# Designing a minibinder against an Okeania Uma2 family endonuclease

The target is a Uma2 family endonuclease from unclassified Okeania, possibly just one domain of it.

Target sequence: MTQALYRTSFSDFDEFINWYPEESEYHYELHNGVVTQMPKPRGQHSQIAGFLIAELSLEIRHLGLPYFIPKECIVKTDNLSGYEPDVIVVNRDFIQNEPRWEKESTLINPHSALQFELQHTTKKLVYLIK

Starting minibinder: MKEEAKKLLKGMGLPFTLKEYKGFFEFNILLPGLNPDDDDDEDDDYEVTVYYADPDADEDDFGKFKSAKARFFDEEEEEEEEEE

In silico complex, binder last:
């Protein structure tokens, strides 16, 4: 069954977030104005994300940082783009300045968080050359 | 904030590289294979790119951050495309 989006693009990040269903079966990002439906993660990708969350949580606690790791969060990059990182570490001290956090789990200021993107190492030649 | 974030990432004790720009950084972590039973050397390694944009970044530096994020997704799409 093909599910067509009523809108495939937006000219405004806020329109994208207002459109985003509250209990969606799918995750979406905004890429240069175009709504992109994201594939479900593969098992190894999920396993690595879980490993990172555990390691980060231990180090955050060790250093006493006011950071936390939400399960899902979209971060605005500009008015035409917003991404859901594979793992995200959010600075709690900036949440009061995030008007879309409470209801939409969305950050409009990228300085509020560290964004982690996982990629299979098809490019390891760059890092393995002596 | 920026320095605390770098300290957190370095404290994980994993192999990394760091590219610093005036208004953001890219922190790359190489994760060695997590499945030791797999004999295929290239299937188990992952790269993690960590992005942070400084609140004090000027318009040019923030533009570099946005381009880095966009390029990451464009490169993934190109890798999935069939070559003629």
């Amino acid at each position: 069954m093909t599910q067509a989006l009523y809108r495939t693009s937006f000219s405004d990040f806020d329109e994208f977030i207002n459109w985003y269903p509250e209990e969606s079966e799918y995750h979406y990002e905004l890429h240069n104005g175009v709504v992109t439906q994201m594939p479900k993660p593969r098992g190894q990708h999920s396993q690595i994300a879980g490993f990172l969350i555990a390691e980060l949580s231990l180090e955050i606690r060790h250093l006493g940082l006011p950071y936390f790791i939400p399960k899902e969060c979209i971060v605005k990059t500009d008015n035409l783009s917003g991404y859901e990182p594979d793992v995200i570490v959010v600075n709690r001290d900036f949440i009061q300045n995030e008007p879309r956090w409470e209801k939409e789990s969305t950050l409009i200021n990228p300085h509020s968080a560290l964004q982690f993107e996982l990629q299979h190492t098809t490019k390891k030649l760059v890092y393995l050359i002596k | 904030m920026k320095e605390e974030a770098k300290k957190l990432l370095k404290g994980m004790g994993l192999p990394f590289t760091l590219k610093e720009y005036k208004g953001f950084f890219e922190f790359n972590i190489l994760l060695p294979g997590l499945n030791p039973d797999d004999d295929d050397d290239e299937d188990d390694d992952y790269e993690v790119t960590v992005y942070y944009a400084d609140p004090d970044a000027d318009e040019d530096d923030f533009g570099k951050f946005k381009s880095a994020k966009a390029r990451f997704f464009d490169e993934e799409e190109e890798e999935e495309e069939e070559e003629e």

All structures and binding changes here are computational predictions, not experimental observations.

## 1. What does F25W/L34I/E47Q/A53L do to the starting design?

Predicted binding is essentially unchanged, so the starting design remains the parent sequence. Binder Gln47 keeps the hydrogen bond to target Gln119, which joins backbones and needs no particular side chain. Binder Leu53 reaches target His111, but Tyr52 of the binder loses that contact.

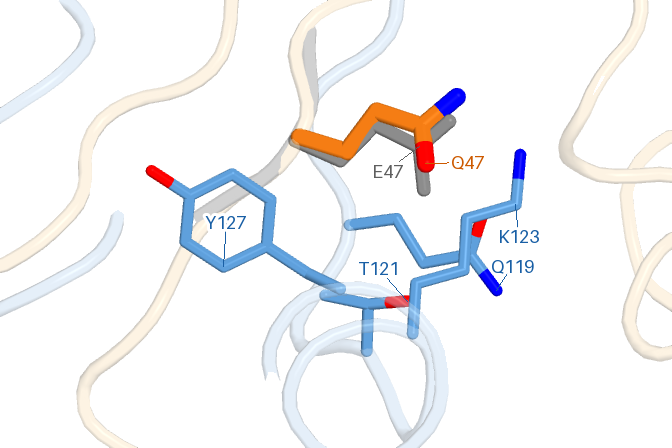
E47Q beside target Gln119 and Thr121, with the old side chain gray, the new one orange and target residues blue. The close-ups each come from a single predicted structure, whose polar contacts are dashed; a bond that most other predictions lack is treated as absent in the text.

## 2. How does E4D/M12E/V48T/P55E fare?

This candidate is expected to be a much weaker binder, with no reliable placement on the target. In the parent sequence, binder Met12 touches target Leu56, and binder Val48 nestles against target Leu52, Phe116 and Leu118. Polar replacements probably suit these greasy surfaces poorly.

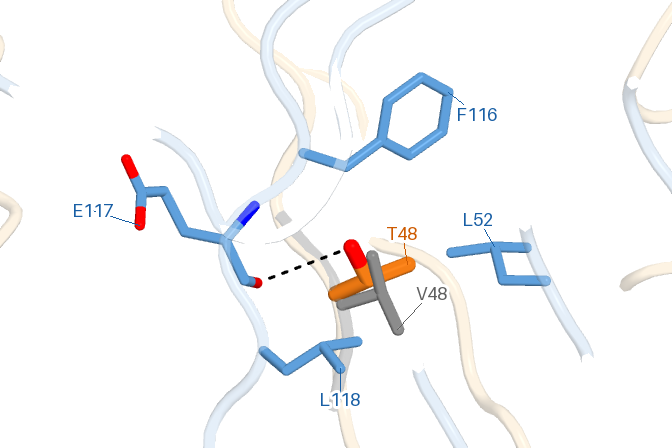
V48T with target Leu52, Phe116 and Leu118.

## 3. What follows from L8P/E42A/K69R/F73M?

The set is predicted to weaken binding greatly, leaving the complex uncertain. Leu8, in the binder's first helix, normally meets target Leu56, Glu59, Ile60 and Tyr67. Proline disrupts helices, making it a plausible cause, though not an isolated one.

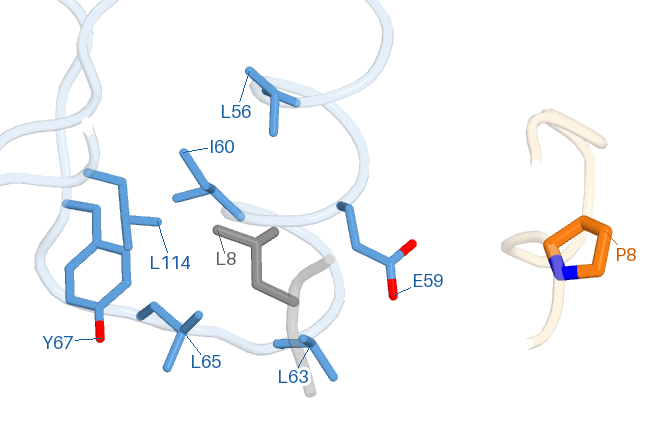
L8P laid onto the parent pose, near target Leu56, Ile60 and Tyr67.

## 4. Where does E4D/L8I/Y46F/Y52Q lead?

Binding is predicted to stay about level, and nothing is carried forward. Binder Phe46 keeps all of tyrosine's partners, suggesting the ring matters more than its hydroxyl. Binder Asp4 and Gln52 gain hydrogen bonds to target Tyr67 and the His111 backbone, respectively. These may offset binder Ile8 trading leucine's broad contacts for target Leu65.

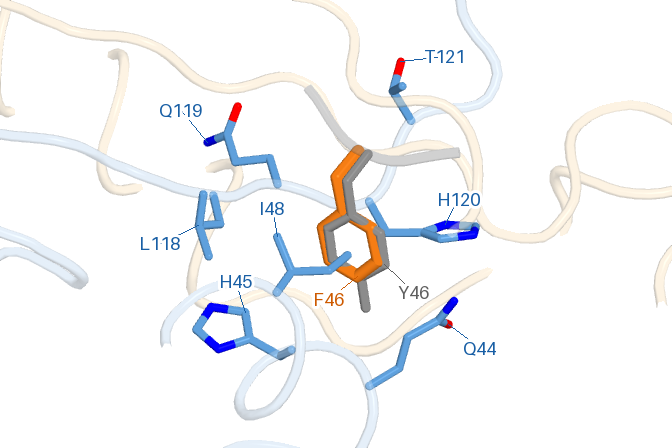
Y46F among target Gln44, His45, Ile48 and His120.

## 5. What happens with A5Y/K7Y/D43L/F72K?

A weaker binder is expected, and it is set aside. The pose shifts as binder Tyr5 reaches target Tyr67, which binder Met1 no longer touches. Binder Lys72 loses phenylalanine's contacts with target Glu117 and Gln119. Either crowding or the missing ring could be responsible.

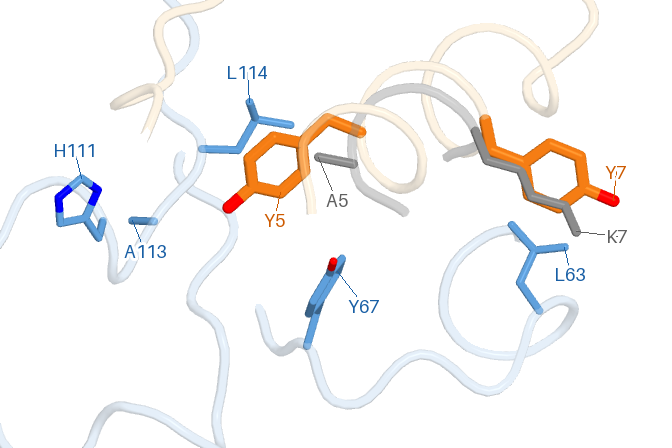
A5Y/K7Y near target Leu63, Tyr67 and Leu114.

## 6. What is the effect of M1D/T17R/D45Y/Y51T?

These substitutions are predicted to weaken binding severely, and no dependable complex emerges. Binder Met1 had rested against target Tyr67, Asn91 and Phe94, and binder Tyr51 against target Glu117. Shorter polar side chains may cover these surfaces poorly, while tyrosine at binder position 45 might crowd target Thr121.

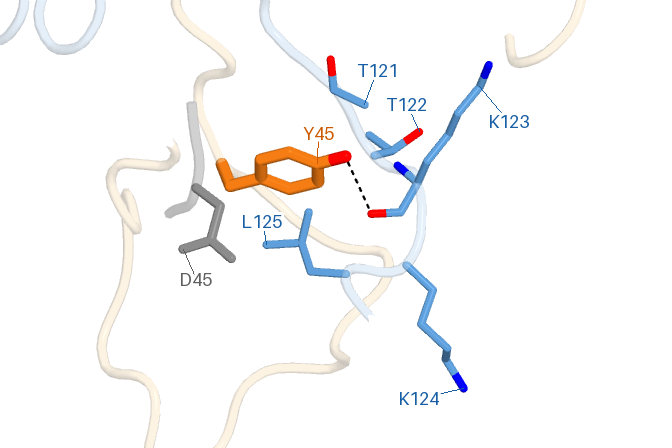
D45Y near target Thr121 and Lys123.

## 7. How does L9Y/V50I/K69G/F73L compare?

It is expected to be a far weaker binder, with an unresolved pose. Binder Lys69 had touched target Tyr83, hydrogen-bonded to Gln115 and formed a salt bridge with Glu117, none of which glycine can reproduce. The binder also gives up the Phe73 ring that lay against target Glu29, His31 and Tyr83.

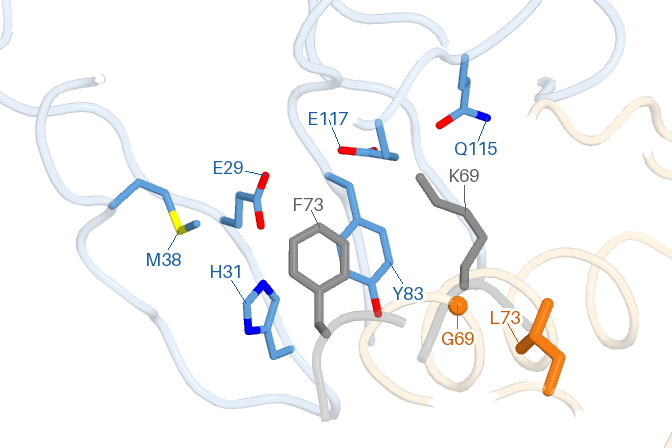
F73L/K69G laid onto the parent pose, near target His31, Tyr83, Gln115 and Glu117.

## 8. What comes of M12V/Y46S/Y51H/A53P?

The candidate is predicted to weaken binding sharply and cannot be placed with confidence. Serine is probably too small to replace binder Tyr46, which spans target Gln44, His45, Ile48 and Leu118 to His120. Proline at binder position 53 may also distort the strand that pairs with the target.

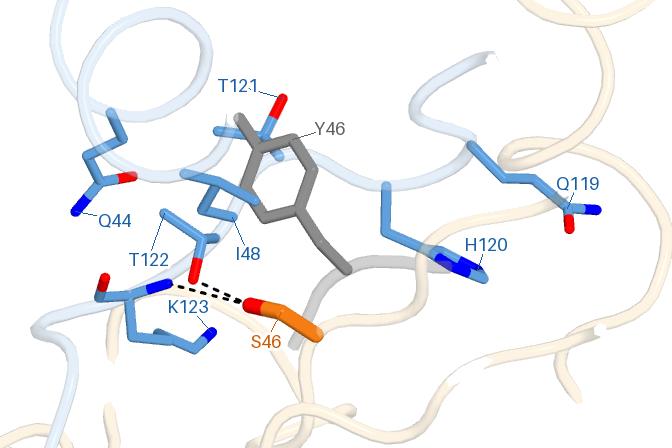
Y46S near target Gln44, Ile48 and His120.

## 9. What does L30N/E42D/F72S/E76D change?

The result is expected to be a weaker binder, so the parent sequence stays. Binder Ser72 only grazes target Gln119, whereas phenylalanine covered both it and Glu117. This second loss of the ring suggests it is useful, although other substitutions accompany it both times.

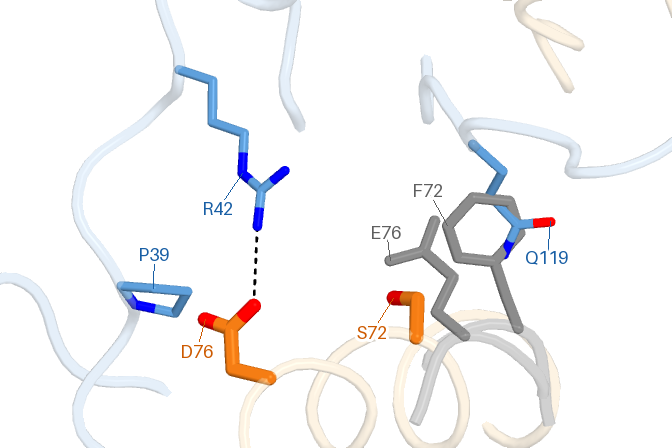
F72S/E76D near target Pro39, Arg42 and Gln119, with the old binder laid onto the new pose.

## 10. How does L34N/Y51F/A53I/P55E turn out?

This combination is predicted to strengthen binding and becomes the parent sequence. Binder Ile53 touches target Pro110 and His111, where alanine reached only Pro110. Binder Phe51 keeps its backbone bond to target Gln115, Glu55 stays against target His111, and Asn34 lets go of target Ile48.

Extra hydrophobic contact may help, but Leu53 made similar contacts in candidate 1 without a net gain, so the improvement is not fully explained.

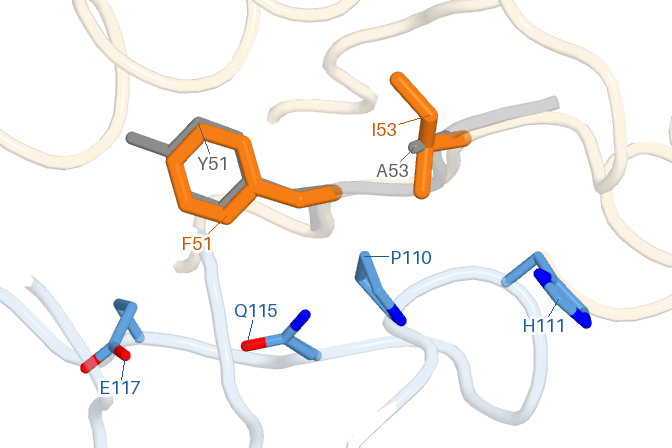
Y51F/A53I beside target Pro110, His111, Gln115 and Glu117.

## 11. What about G33A/V50I/Y52F/K69R?

A stronger binder is expected, and it takes over as the parent sequence. Binder Arg69 keeps lysine's hydrogen bond to target Gln115 and salt bridge to Glu117, while lying more closely against both. Its broad guanidinium group plausibly suits this polar patch.

Binder Ile50 still meets target Leu114 and Phe116, Phe52 still meets target Leu114, and Ala33 makes no lasting contact. No single substitution can be credited. K69R and V50I each appeared in a much weaker candidate earlier, showing how companions can mask a tolerated change.

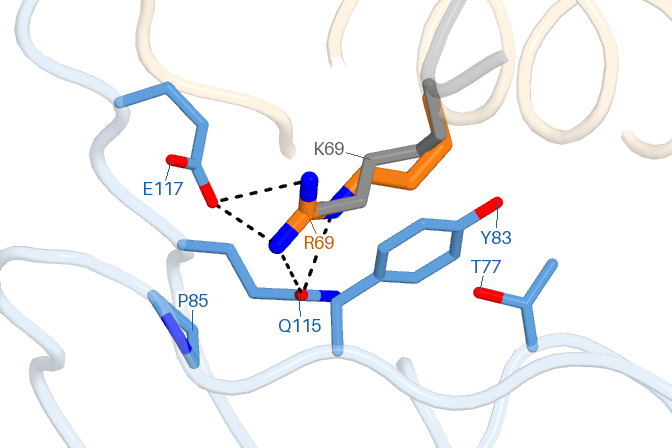
K69R beside target Tyr83, Gln115 and Glu117.

## 12. What results from K7A/I50V/F51Y/K66D?

Together these are predicted to weaken binding greatly and are dropped. Binder Lys66 formed a salt bridge with target Asp78, and aspartate puts a like charge there instead, making repulsion a likely contributor. Binder Ala7 only brushes target Leu63, while the two reversions preserve their contacts.

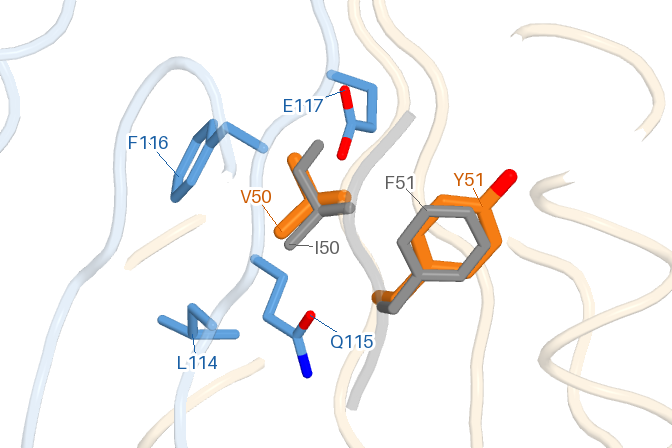
F51Y/I50V along target Leu114 to Glu117.

## 13. How does P15K/Y46K/T49S/E77D perform?

It is expected to be a much weaker binder, without a trustworthy pose. Lysine probably cannot fill the place of the binder's Tyr46 ring between target Ile48 and His120, echoing the serine candidate. The binder also loses Pro15, which touched target Leu128.

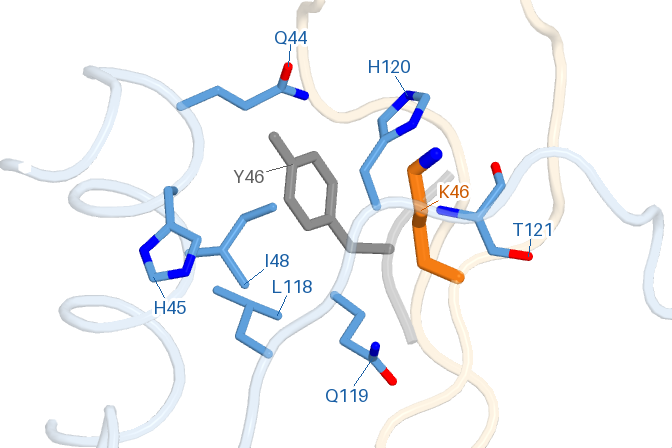
Y46K laid onto the parent pose, among target His45, Ile48 and His120.

## 14. What does L8D/F16E/F62V/R69Y bring?

Binding is predicted to weaken drastically, and the arrangement becomes uncertain. Aspartate at binder position 8 would bring a negative charge to target Leu56, Ile60 and acidic Glu59. Tyrosine at binder position 69 cannot maintain the salt bridge to target Glu117. Either could be costly.

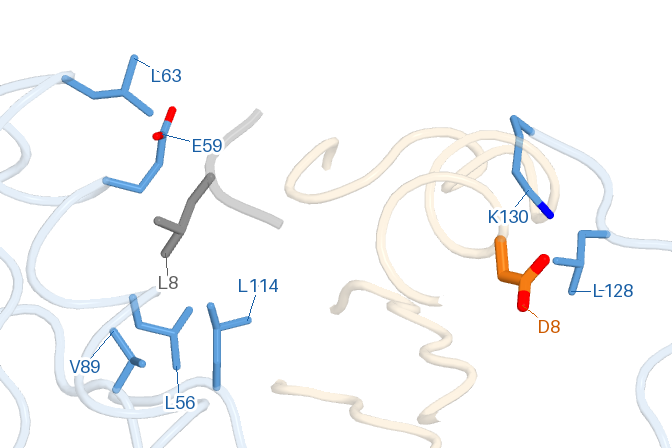
L8D laid onto the parent pose, near target Leu56, Glu59 and Leu63.

## 15. What is the outcome of E4Y/F51N/F65Y/E76Q?

A far weaker binder is expected, with no convincing complex. Asparagine favors strands less than phenylalanine does, which might loosen the bond from binder position 51 to target Gln115. The binder's Phe65, next to target Pro110, also gains a hydroxyl. The contacts cannot single out a cause.

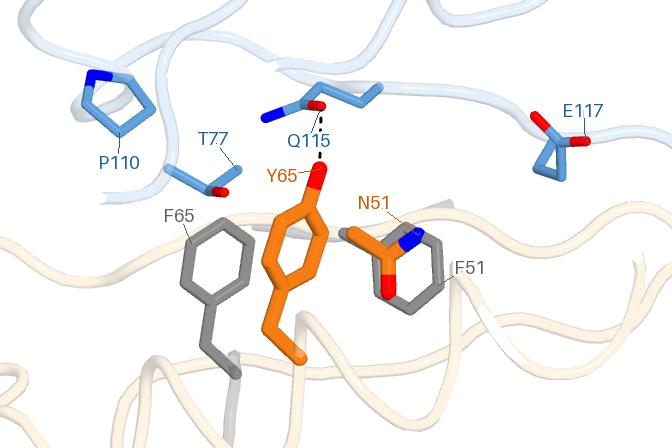
F51N/F65Y near target Pro110, Gln115 and Glu117.

## 16. Where does Y46F/F51M/E55P/F73L leave the design?

It is predicted to weaken binding greatly, so the parent sequence stands. The pose shifts, and binder Met51 bonds to the backbone of target Glu117 rather than Gln115. Binder Asp43, Asp45 and Thr49 lose their backbone hydrogen bonds, and binder Leu73 leaves target His31 and Tyr83.

Binder Phe46 also has fewer partners. Since it kept them all in candidate 4, slipped strand pairing seems a likelier explanation than the missing hydroxyl.

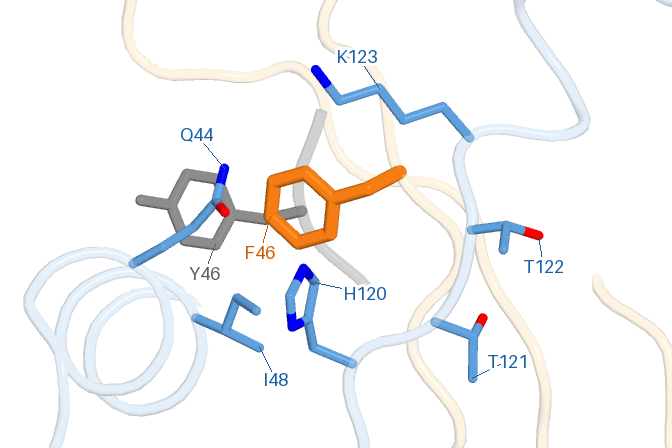
Y46F near target Gln44, Ile48 and His120, with the old binder laid onto the new pose.

## What the target wants

Candidate 11 is the best overall, carrying G33A/L34N/V50I/Y51F/Y52F/A53I/P55E/K69R. It is expected to be a much stronger binder than the starting design, and its interface is modelled with confidence.

Final sequence: MKEEAKKLLKGMGLPFTLKEYKGFFEFNILLPANNPDDDDDEDDDYEVTIFFIDEDADEDDFGKFKSARARFFDEEEEEEEEEE

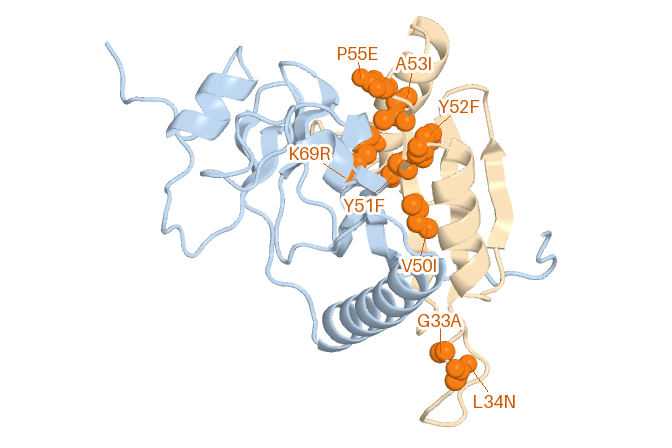
The final complex, with the target pale blue, the binder pale orange and side chains that differ from the start as orange spheres.

The predictions favor a binder whose residues 45 to 51 pair, backbone to backbone, with target residues 121 to 115. They favor an aromatic ring at binder position 46 and hydrophobic side chains at 48 and 50, covering target Leu52, Leu114, Phe116 and Leu118. The best design continues with phenylalanines at 51 and 52, and Ile53 against target Pro110.

In the binder's first helix, Leu8, Leu9 and Met12 cover the greasy surface around target Leu56, Ile60 and Phe116. In its second, the predictions favor positive charges at 66 and 69, facing target Asp78 and Glu117, and rings at 72 and 73, against target Gln119, His31 and Tyr83.

Although substitutions were only tried in groups, the predictions argue against proline within the contacting helix or strand, polar residues on the hydrophobic surfaces, loss of those rings, and negative charge beside target Asp78.